Redesigning a minibinder against a SWIM-type domain-containing protein

The surface we are looking at belongs to a SWIM-type domain-containing protein. It is mostly helical, with loops at its edges, and it mixes acidic and other polar side chains with proline, leucine and isoleucine. A 78-residue minibinder covers it with its first helix and part of its third.

Here is the target: MPEVDDWRDALADDGELTPATTERILDAHGDRGQRAIEAASEGRVKQYNDFTVVVGHGDEYIVEAGSCNCEDAQYNLGPEESCWHALAAAIADRVGEVDHHDMFYSDVRDFV

And here is the starting binder: NLMRRRQRMLNKMEQRVLVLRSKLQNGDDDARNDETVAELLAVIAQLDESNPEAAYYAARARETIAEHRRLKKLRRQQ

A model of the two together, with the target as the first chain:
Amino acid sequence: MPEVDDWRDALADDGELTPATTERILDAHGDRGQRAIEAASEGRVKQYNDFTVVVGHGDEYIVEAGSCNCEDAQYNLGPEESCWHALAAAIADRVGEVDHHDMFYSDVRDFV
Amino acid sequence: NLMRRRQRMLNKMEQRVLVLRSKLQNGDDDARNDETVAELLAVIAQLDESNPEAAYYAARARETIAEHRRLKKLRRQQ
């Protein structure tokens, strides 16, 4: 049966965000999906030499292997759910929308 | 090459319709939602609705706009 998260496979296969896959993300993830699509499209998923960073409103979050250090991921979501930062990274990576920086994030900013 | 680029632009407009429709569905502020409606209608006007997929996305967006306007009217009557 078609299941949750098969849009990741579709993105990897297509290499771009099609309207059909956009609809699937929005249906599956609602507001988190919407924010993730916008962030990926606006170049707010940034790859540094040491970290992937997702830029929010006034804040930046580190995403590692589909996991995020934001409060939503830590306190509000179950283990099988993703915050919008993790979704944004997953989308941007698969559709080539990652903004690459040849520098270390740890040299520029120190998040706690 | 030009055909692929044109198709990407058409896909981007349909994607924008879907994202704006979602913003309207998830929005909780009437003034901000009215701005979203205006933007959504502008993008719908650029779609080629002789294409069945574009017509489908436009129709769903118009339904969401109508529901927003209906709910806004009901709130103003209270």

The structures are all predictions, and every verdict on binding is computed from their interfaces rather than measured. Each step makes a few replacements in the best design so far, which we call the parent sequence. Residues belong to the binder unless I assign them to the target.

We begin with Leu18Asp and Tyr56Arg. Leu18, on the first helix, rests against target Pro19, Thr22 and Glu23, while Tyr56, on the third, only grazes that glutamate. The variant is a far poorer predicted binder, and the model cannot place it reliably. Probably aspartate takes away nonpolar packing and brings a negative charge next to an acid, though Tyr56Arg may contribute.

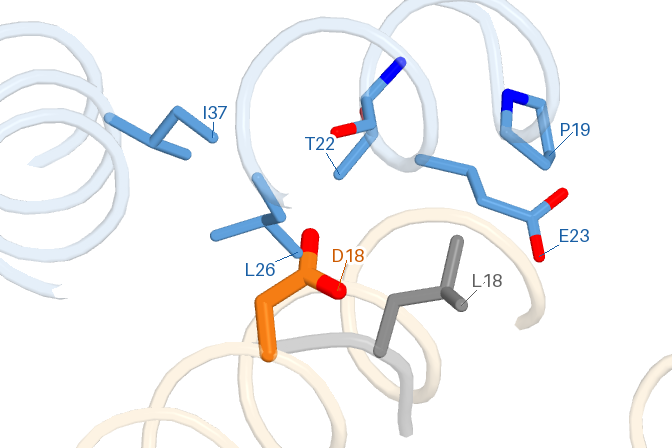
Leu18Asp is overlaid on the parent pose, with the old side chain gray, the new one orange, and target Pro19, Thr22, Glu23, Leu26 and Ile37 blue. These views use one predicted model apiece and draw its polar contacts as dashes; some don't hold up in repeat predictions, and the text doesn't count them.

Next come Gln15Leu, Lys23Thr and Tyr56Lys. On the first helix, Gln15 touches target Leu17 and Thr22 and hydrogen-bonds to target Ser41, while Lys23 lies against target Gln34 and forms a salt bridge with target Glu38. This too is a far poorer predicted binder, with no dependable pose. Leucine cannot make that hydrogen bond, nor threonine that bridge, and either loss could matter.

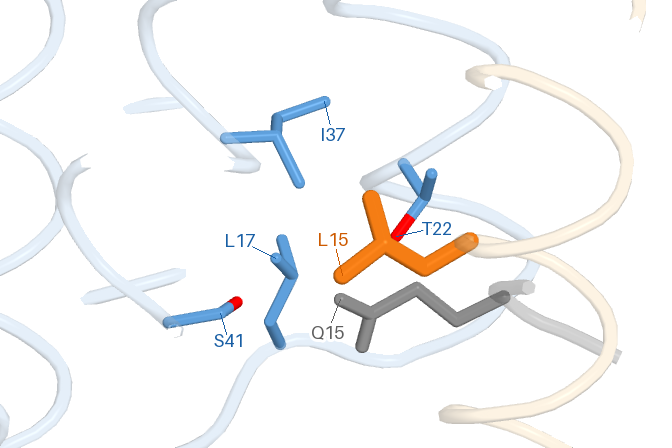
Gln15Leu is overlaid on the parent pose beside target Leu17, Thr22, Ile37 and Ser41.

Now take Leu18Glu with Ser22Asp. The leucine sits by target Pro19, Thr22 and Glu23, and the serine, a turn along, meets target Leu26 and Gln34. We get a much poorer predicted binder whose position is uncertain. Two more acids probably suit this partly nonpolar, already acidic surface badly.

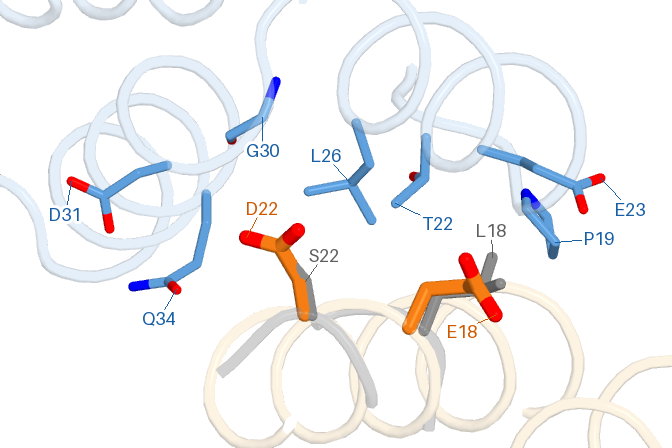
Leu18Glu and Ser22Asp are superimposed on the parent pose near target Pro19, Glu23, Leu26 and Gln34.

The following step pairs Ser22Phe, at that same spot by target Leu26 and Gln34, with Gln46Glu, off the interface on the second helix. The result is a far better predicted binder and becomes the parent sequence. Phe22 keeps the serine's partners and adds target Gly30 and Asp31, although Asn26 loses its contact with that aspartate. Gln15 and Val19 now reach target Ile37, and Lys12 bridges to target Glu97. Since Glu46 makes no lasting contact, the broad ring is the likelier cause, but the two replacements are not tested apart.

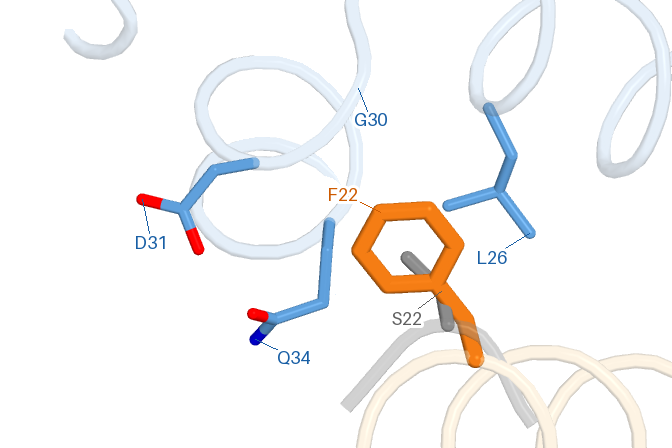
Ser22Phe is shown with target Leu26, Gly30, Asp31 and Gln34.

From here we try Gln25Arg in the first helix and Leu47Val in a loop, neither position in steady contact with the target. The variant is a poorer predicted binder. The new residues also stay off the target, yet Asn11 and Tyr57 lose their packing against target Pro19. The contacts do not explain how.

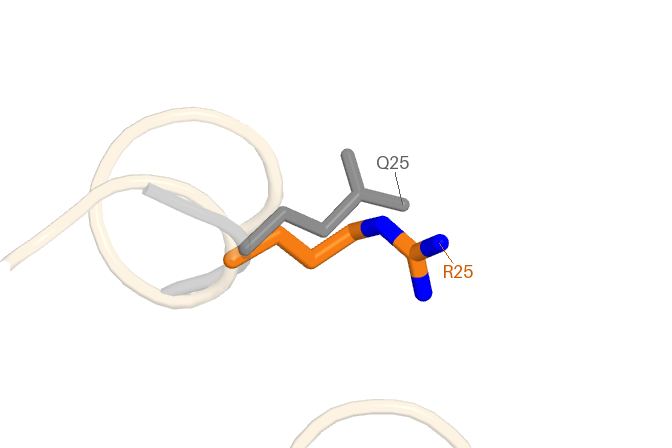
Gln25Arg is shown, with no target residue near enough to draw.

Consider Arg8Phe, Asn11Gly and Gln15Leu, all on the first helix. Arg8 brushes target Glu16, while Asn11 hydrogen-bonds to it and touches target Pro19. Gln15 meets target Leu17, Ile37 and Ser41. Together they give a far poorer predicted binder, without a trustworthy pose. Lost hydrogen bonds are a plausible reason, and glycine may also loosen the helix.

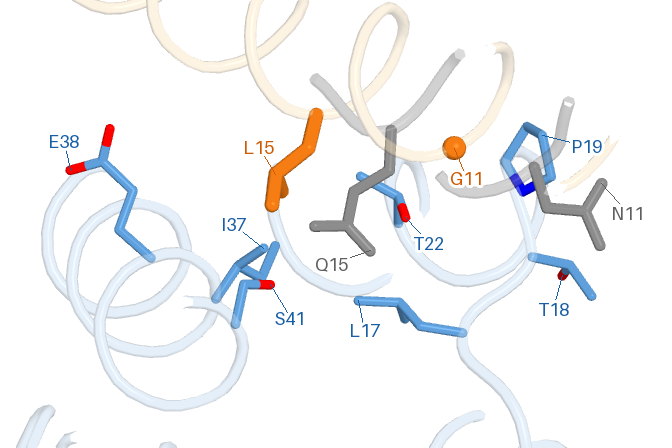
Gln15Leu and Asn11Gly are overlaid on the parent pose near target Leu17, Pro19, Ile37 and Ser41.

Then we have Arg8Gly, Arg16Glu and Tyr57Lys. Arg8 is marginal, but Arg16 pairs with target Glu38, and Tyr57 leans from the third helix onto target Pro19. This is a much poorer predicted binder, and no convincing complex emerges. Reversing the charge at position 16 probably turns attraction into repulsion, though the other replacements may share the blame.

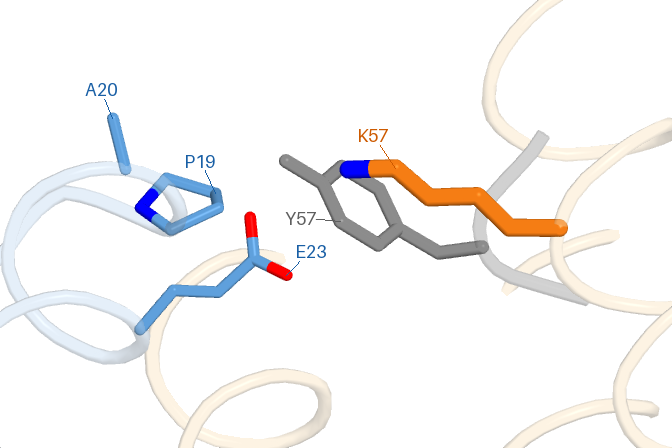
Tyr57Lys is superimposed on the parent pose beside target Pro19, Ala20 and Glu23.

What about Glu14Pro with Glu53Leu? Glu14, on the first helix, lies against target Pro19, which Glu53 just skims from the third. The answer is a far poorer predicted binder that cannot be placed with confidence. Proline lacks the backbone hydrogen a helix needs, so it may distort the main binding helix.

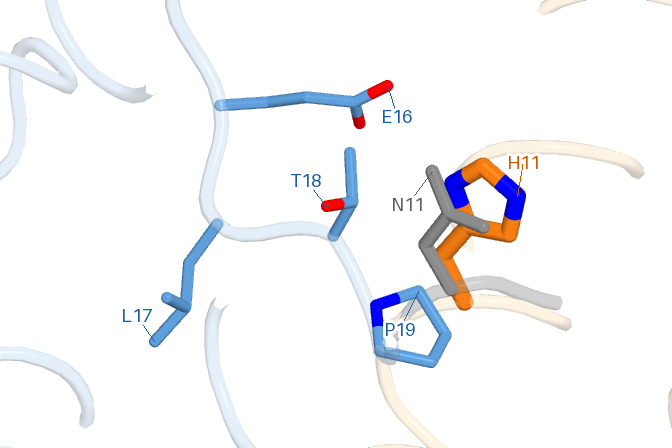
Glu53Leu is overlaid on the parent pose next to target Pro19.

The next step combines Glu14Ile, again at target Pro19, with Ala66Glu and His68Asn, on the third helix outside the interface. It yields a better predicted binder, and all three replacements enter the parent sequence. Ile14 keeps the proline contact, and Tyr57 gains a hydrogen bond to target Glu23. A nonpolar side chain plausibly suits the proline ring better than an acid does, though its effect is not isolated.

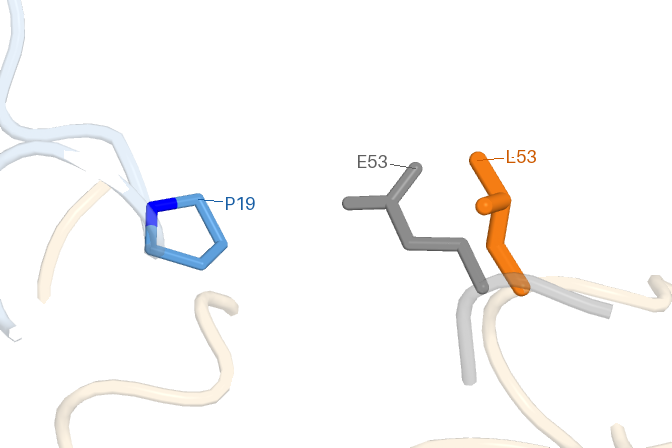

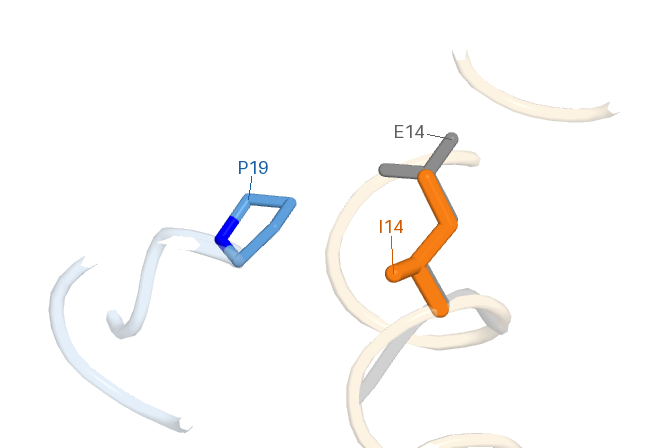

Glu14Ile is shown with target Pro19.

Leu24Ile and Val43Ala alter the first and second helices at positions with no lasting target contact. As a predicted binder, the variant is about level with the parent sequence, which stays. Neither new residue engages the target, and the Tyr57 hydrogen bond disappears, suggesting that bond is dispensable.

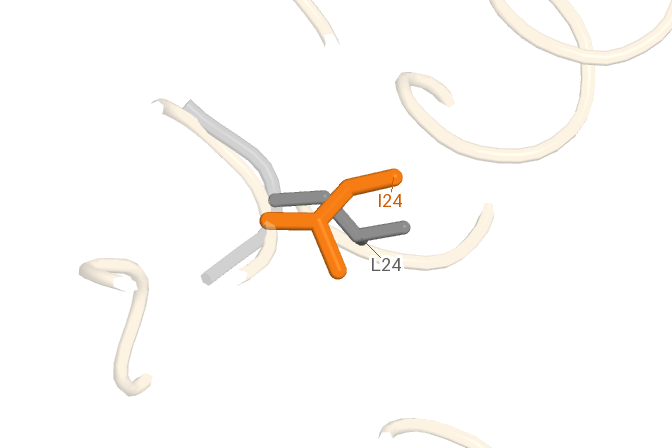
Leu24Ile appears without any target residue in range.

Arg6Lys, on the first helix, now joins Leu24Ile and Tyr56Gly, and none of the old residues steadily touches the target. The predicted binder is neither clearly better nor poorer. The new residues remain out of contact, and the Tyr57 hydrogen bond again goes at little apparent cost.

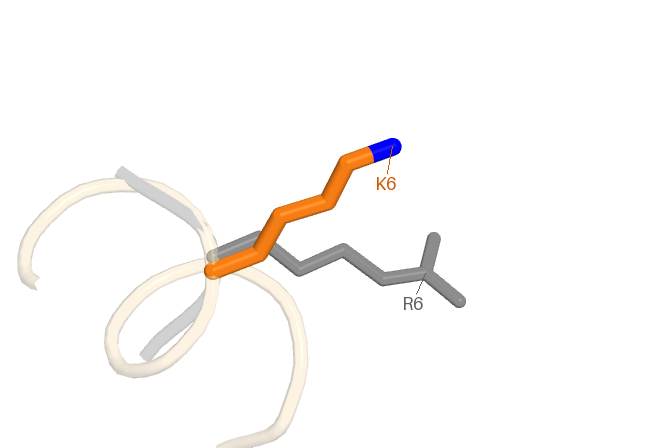
Arg6Lys is shown, with the target too distant to draw.

We turn to Lys23Glu and Tyr57Asn. The lysine touches target Gln34 and bridges to target Glu38, while the tyrosine contacts target Pro19 and Glu23. Out comes a far poorer predicted binder. The new glutamate sits close to target Glu38, and Asn57 has no steady partner. Although Glu53 picks up target Pro19, Asn11 loses its hydrogen bond, Lys12 its salt bridge, and Val19 its contact with target Ile37. Charge repulsion and the missing ring may both be responsible.

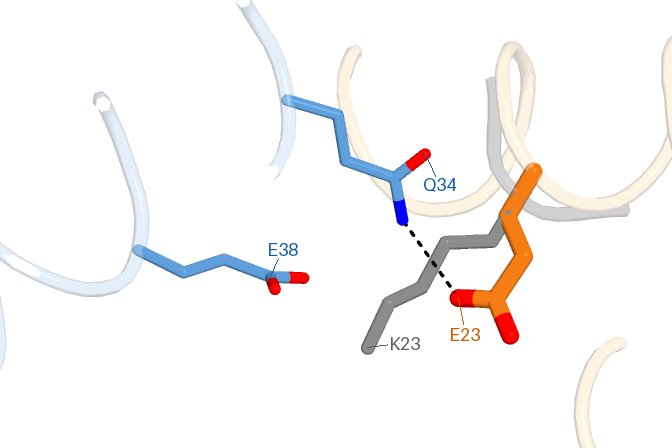
Lys23Glu is shown with target Gln34 and Glu38.

Ala31Glu and Asp34Glu, on the second helix, come with Tyr56Gly, all at positions off the interface. This makes a comparable predicted binder, and it is not kept. The replaced positions stay uninvolved. Arg8, Lys23 and Tyr57 gain packing against target Glu16, Glu38 and Glu23 respectively, while Lys12 loses its bridge, shifts that may offset each other.

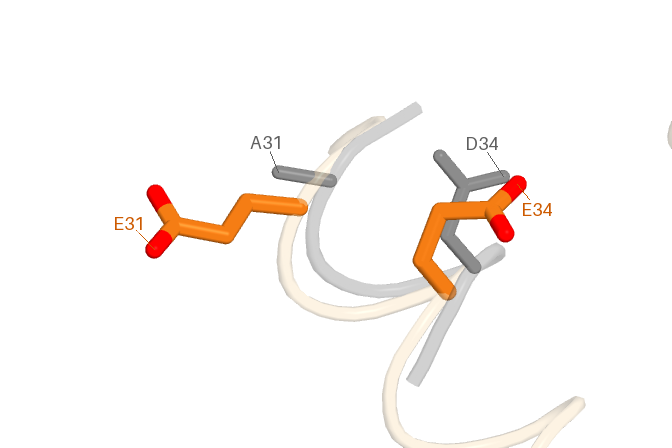
Ala31Glu and Asp34Glu appear with no target residue nearby.

Asn1Ser and Asp28Ile change two loop residues that have no regular partner on the target. Predicted binding is essentially unchanged. Ile28 grazes target Asp31 and Gln34, and Gln15 loses its hydrogen bond to target Ser41, so that bond alone may not explain the earlier results with Gln15Leu.

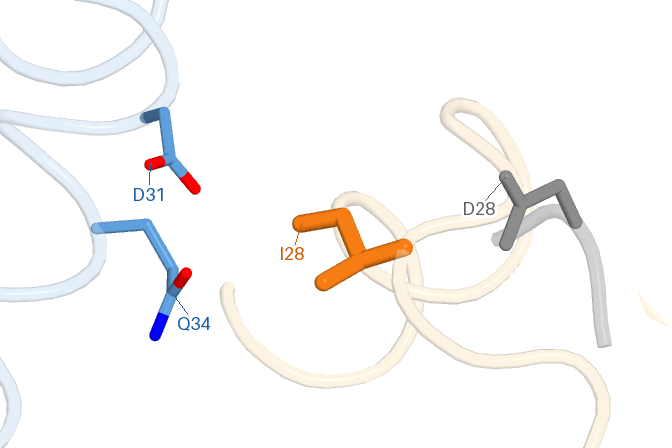
Asp28Ile is shown near target Asp31 and Gln34, with the parent overlaid on the new pose.

Now Leu24Ile, Asp28Ile and Tyr56Gly are combined, each replacing a residue without steady target contact. We have about as good a predicted binder as before. Ile28 this time settles against target Asp31, but a nonpolar side chain probably gains little from a charged neighbour.

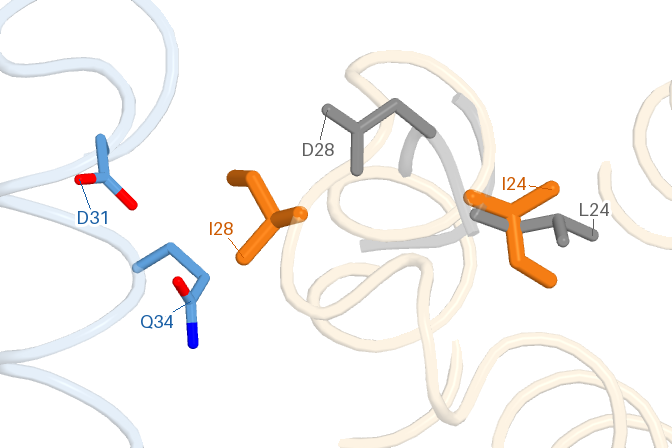
Asp28Ile and Leu24Ile are shown with target Asp31 and Gln34, the parent superimposed on the new pose.

Asp28Ile is also paired with Glu35Arg, at a second-helix position that likewise lies off the target. The variant is a similar predicted binder, so the parent sequence stands. Arg35 finds no partner, Ile28 only brushes target Asp31 and Gln34, and the Gln15 hydrogen bond is lost, apparently to little effect.

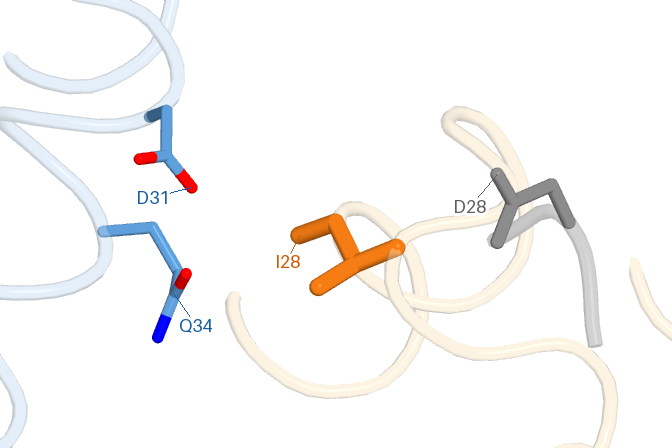
Asp28Ile appears beside target Asp31 and Gln34, with the parent laid over the new pose.

Take Lys12Arg and Phe22Gln. Lys12 bridges from the first helix to target Glu97, and Phe22 covers target Leu26, Gly30, Asp31 and Gln34. A poorer predicted binder results. Arg12 preserves the bridge, but Gln22 no longer reaches target Asp31. Asn11 loses its hydrogen bond, while Tyr57 gains packing against target Glu23. Losing the ring seems the likelier cause, though arginine may play a part.

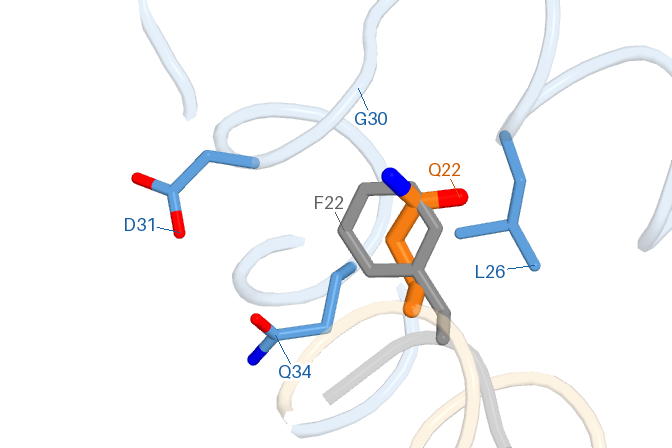
Phe22Gln is shown with target Leu26, Gly30, Asp31 and Gln34.

The best design overall therefore carries Glu14Ile, Ser22Phe, Gln46Glu, Ala66Glu and His68Asn. It is a far better predicted binder than the start, with a confidently modelled interface.

Its sequence is: NLMRRRQRMLNKMIQRVLVLRFKLQNGDDDARNDETVAELLAVIAELDESNPEAAYYAARARETIEENRRLKKLRRQQ

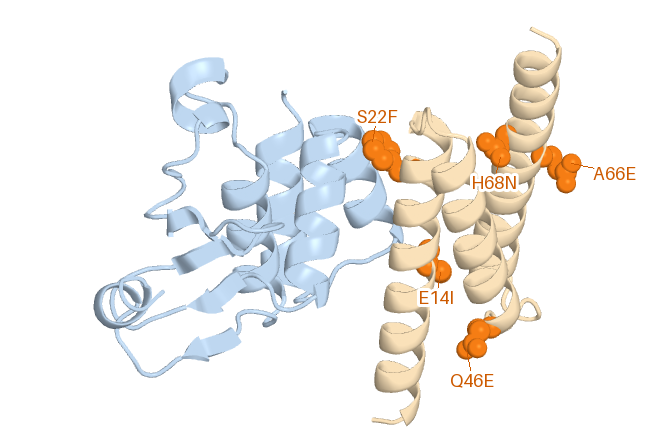
The whole complex shows the target in pale blue and the binder in pale orange, with side chains that differ from the start as orange spheres.

So what does this target want? The predictions favor an intact first helix with a nonpolar face: Ile14 and Leu18 at target Pro19, Val19 at target Ile37, and an aromatic ring at position 22 over target Leu26 and Gly30. Around that face they favor polar amides at Asn11 and Gln15, and positive charges opposite the target's acids, with Lys12 at target Glu97, Arg16 and Lys23 at target Glu38, and Arg60 at target Glu23. Tyr57 adds a ring from the third helix.

They disfavor variants with acids at positions 16, 18, 22 or 23, leucine at 15, or glycine or proline in the binding helix, though each of these arrives alongside other replacements. Changes away from the interface mostly leave predicted binding where it is, but the Gln25Arg and Leu47Val pair shows that even these can carry a cost.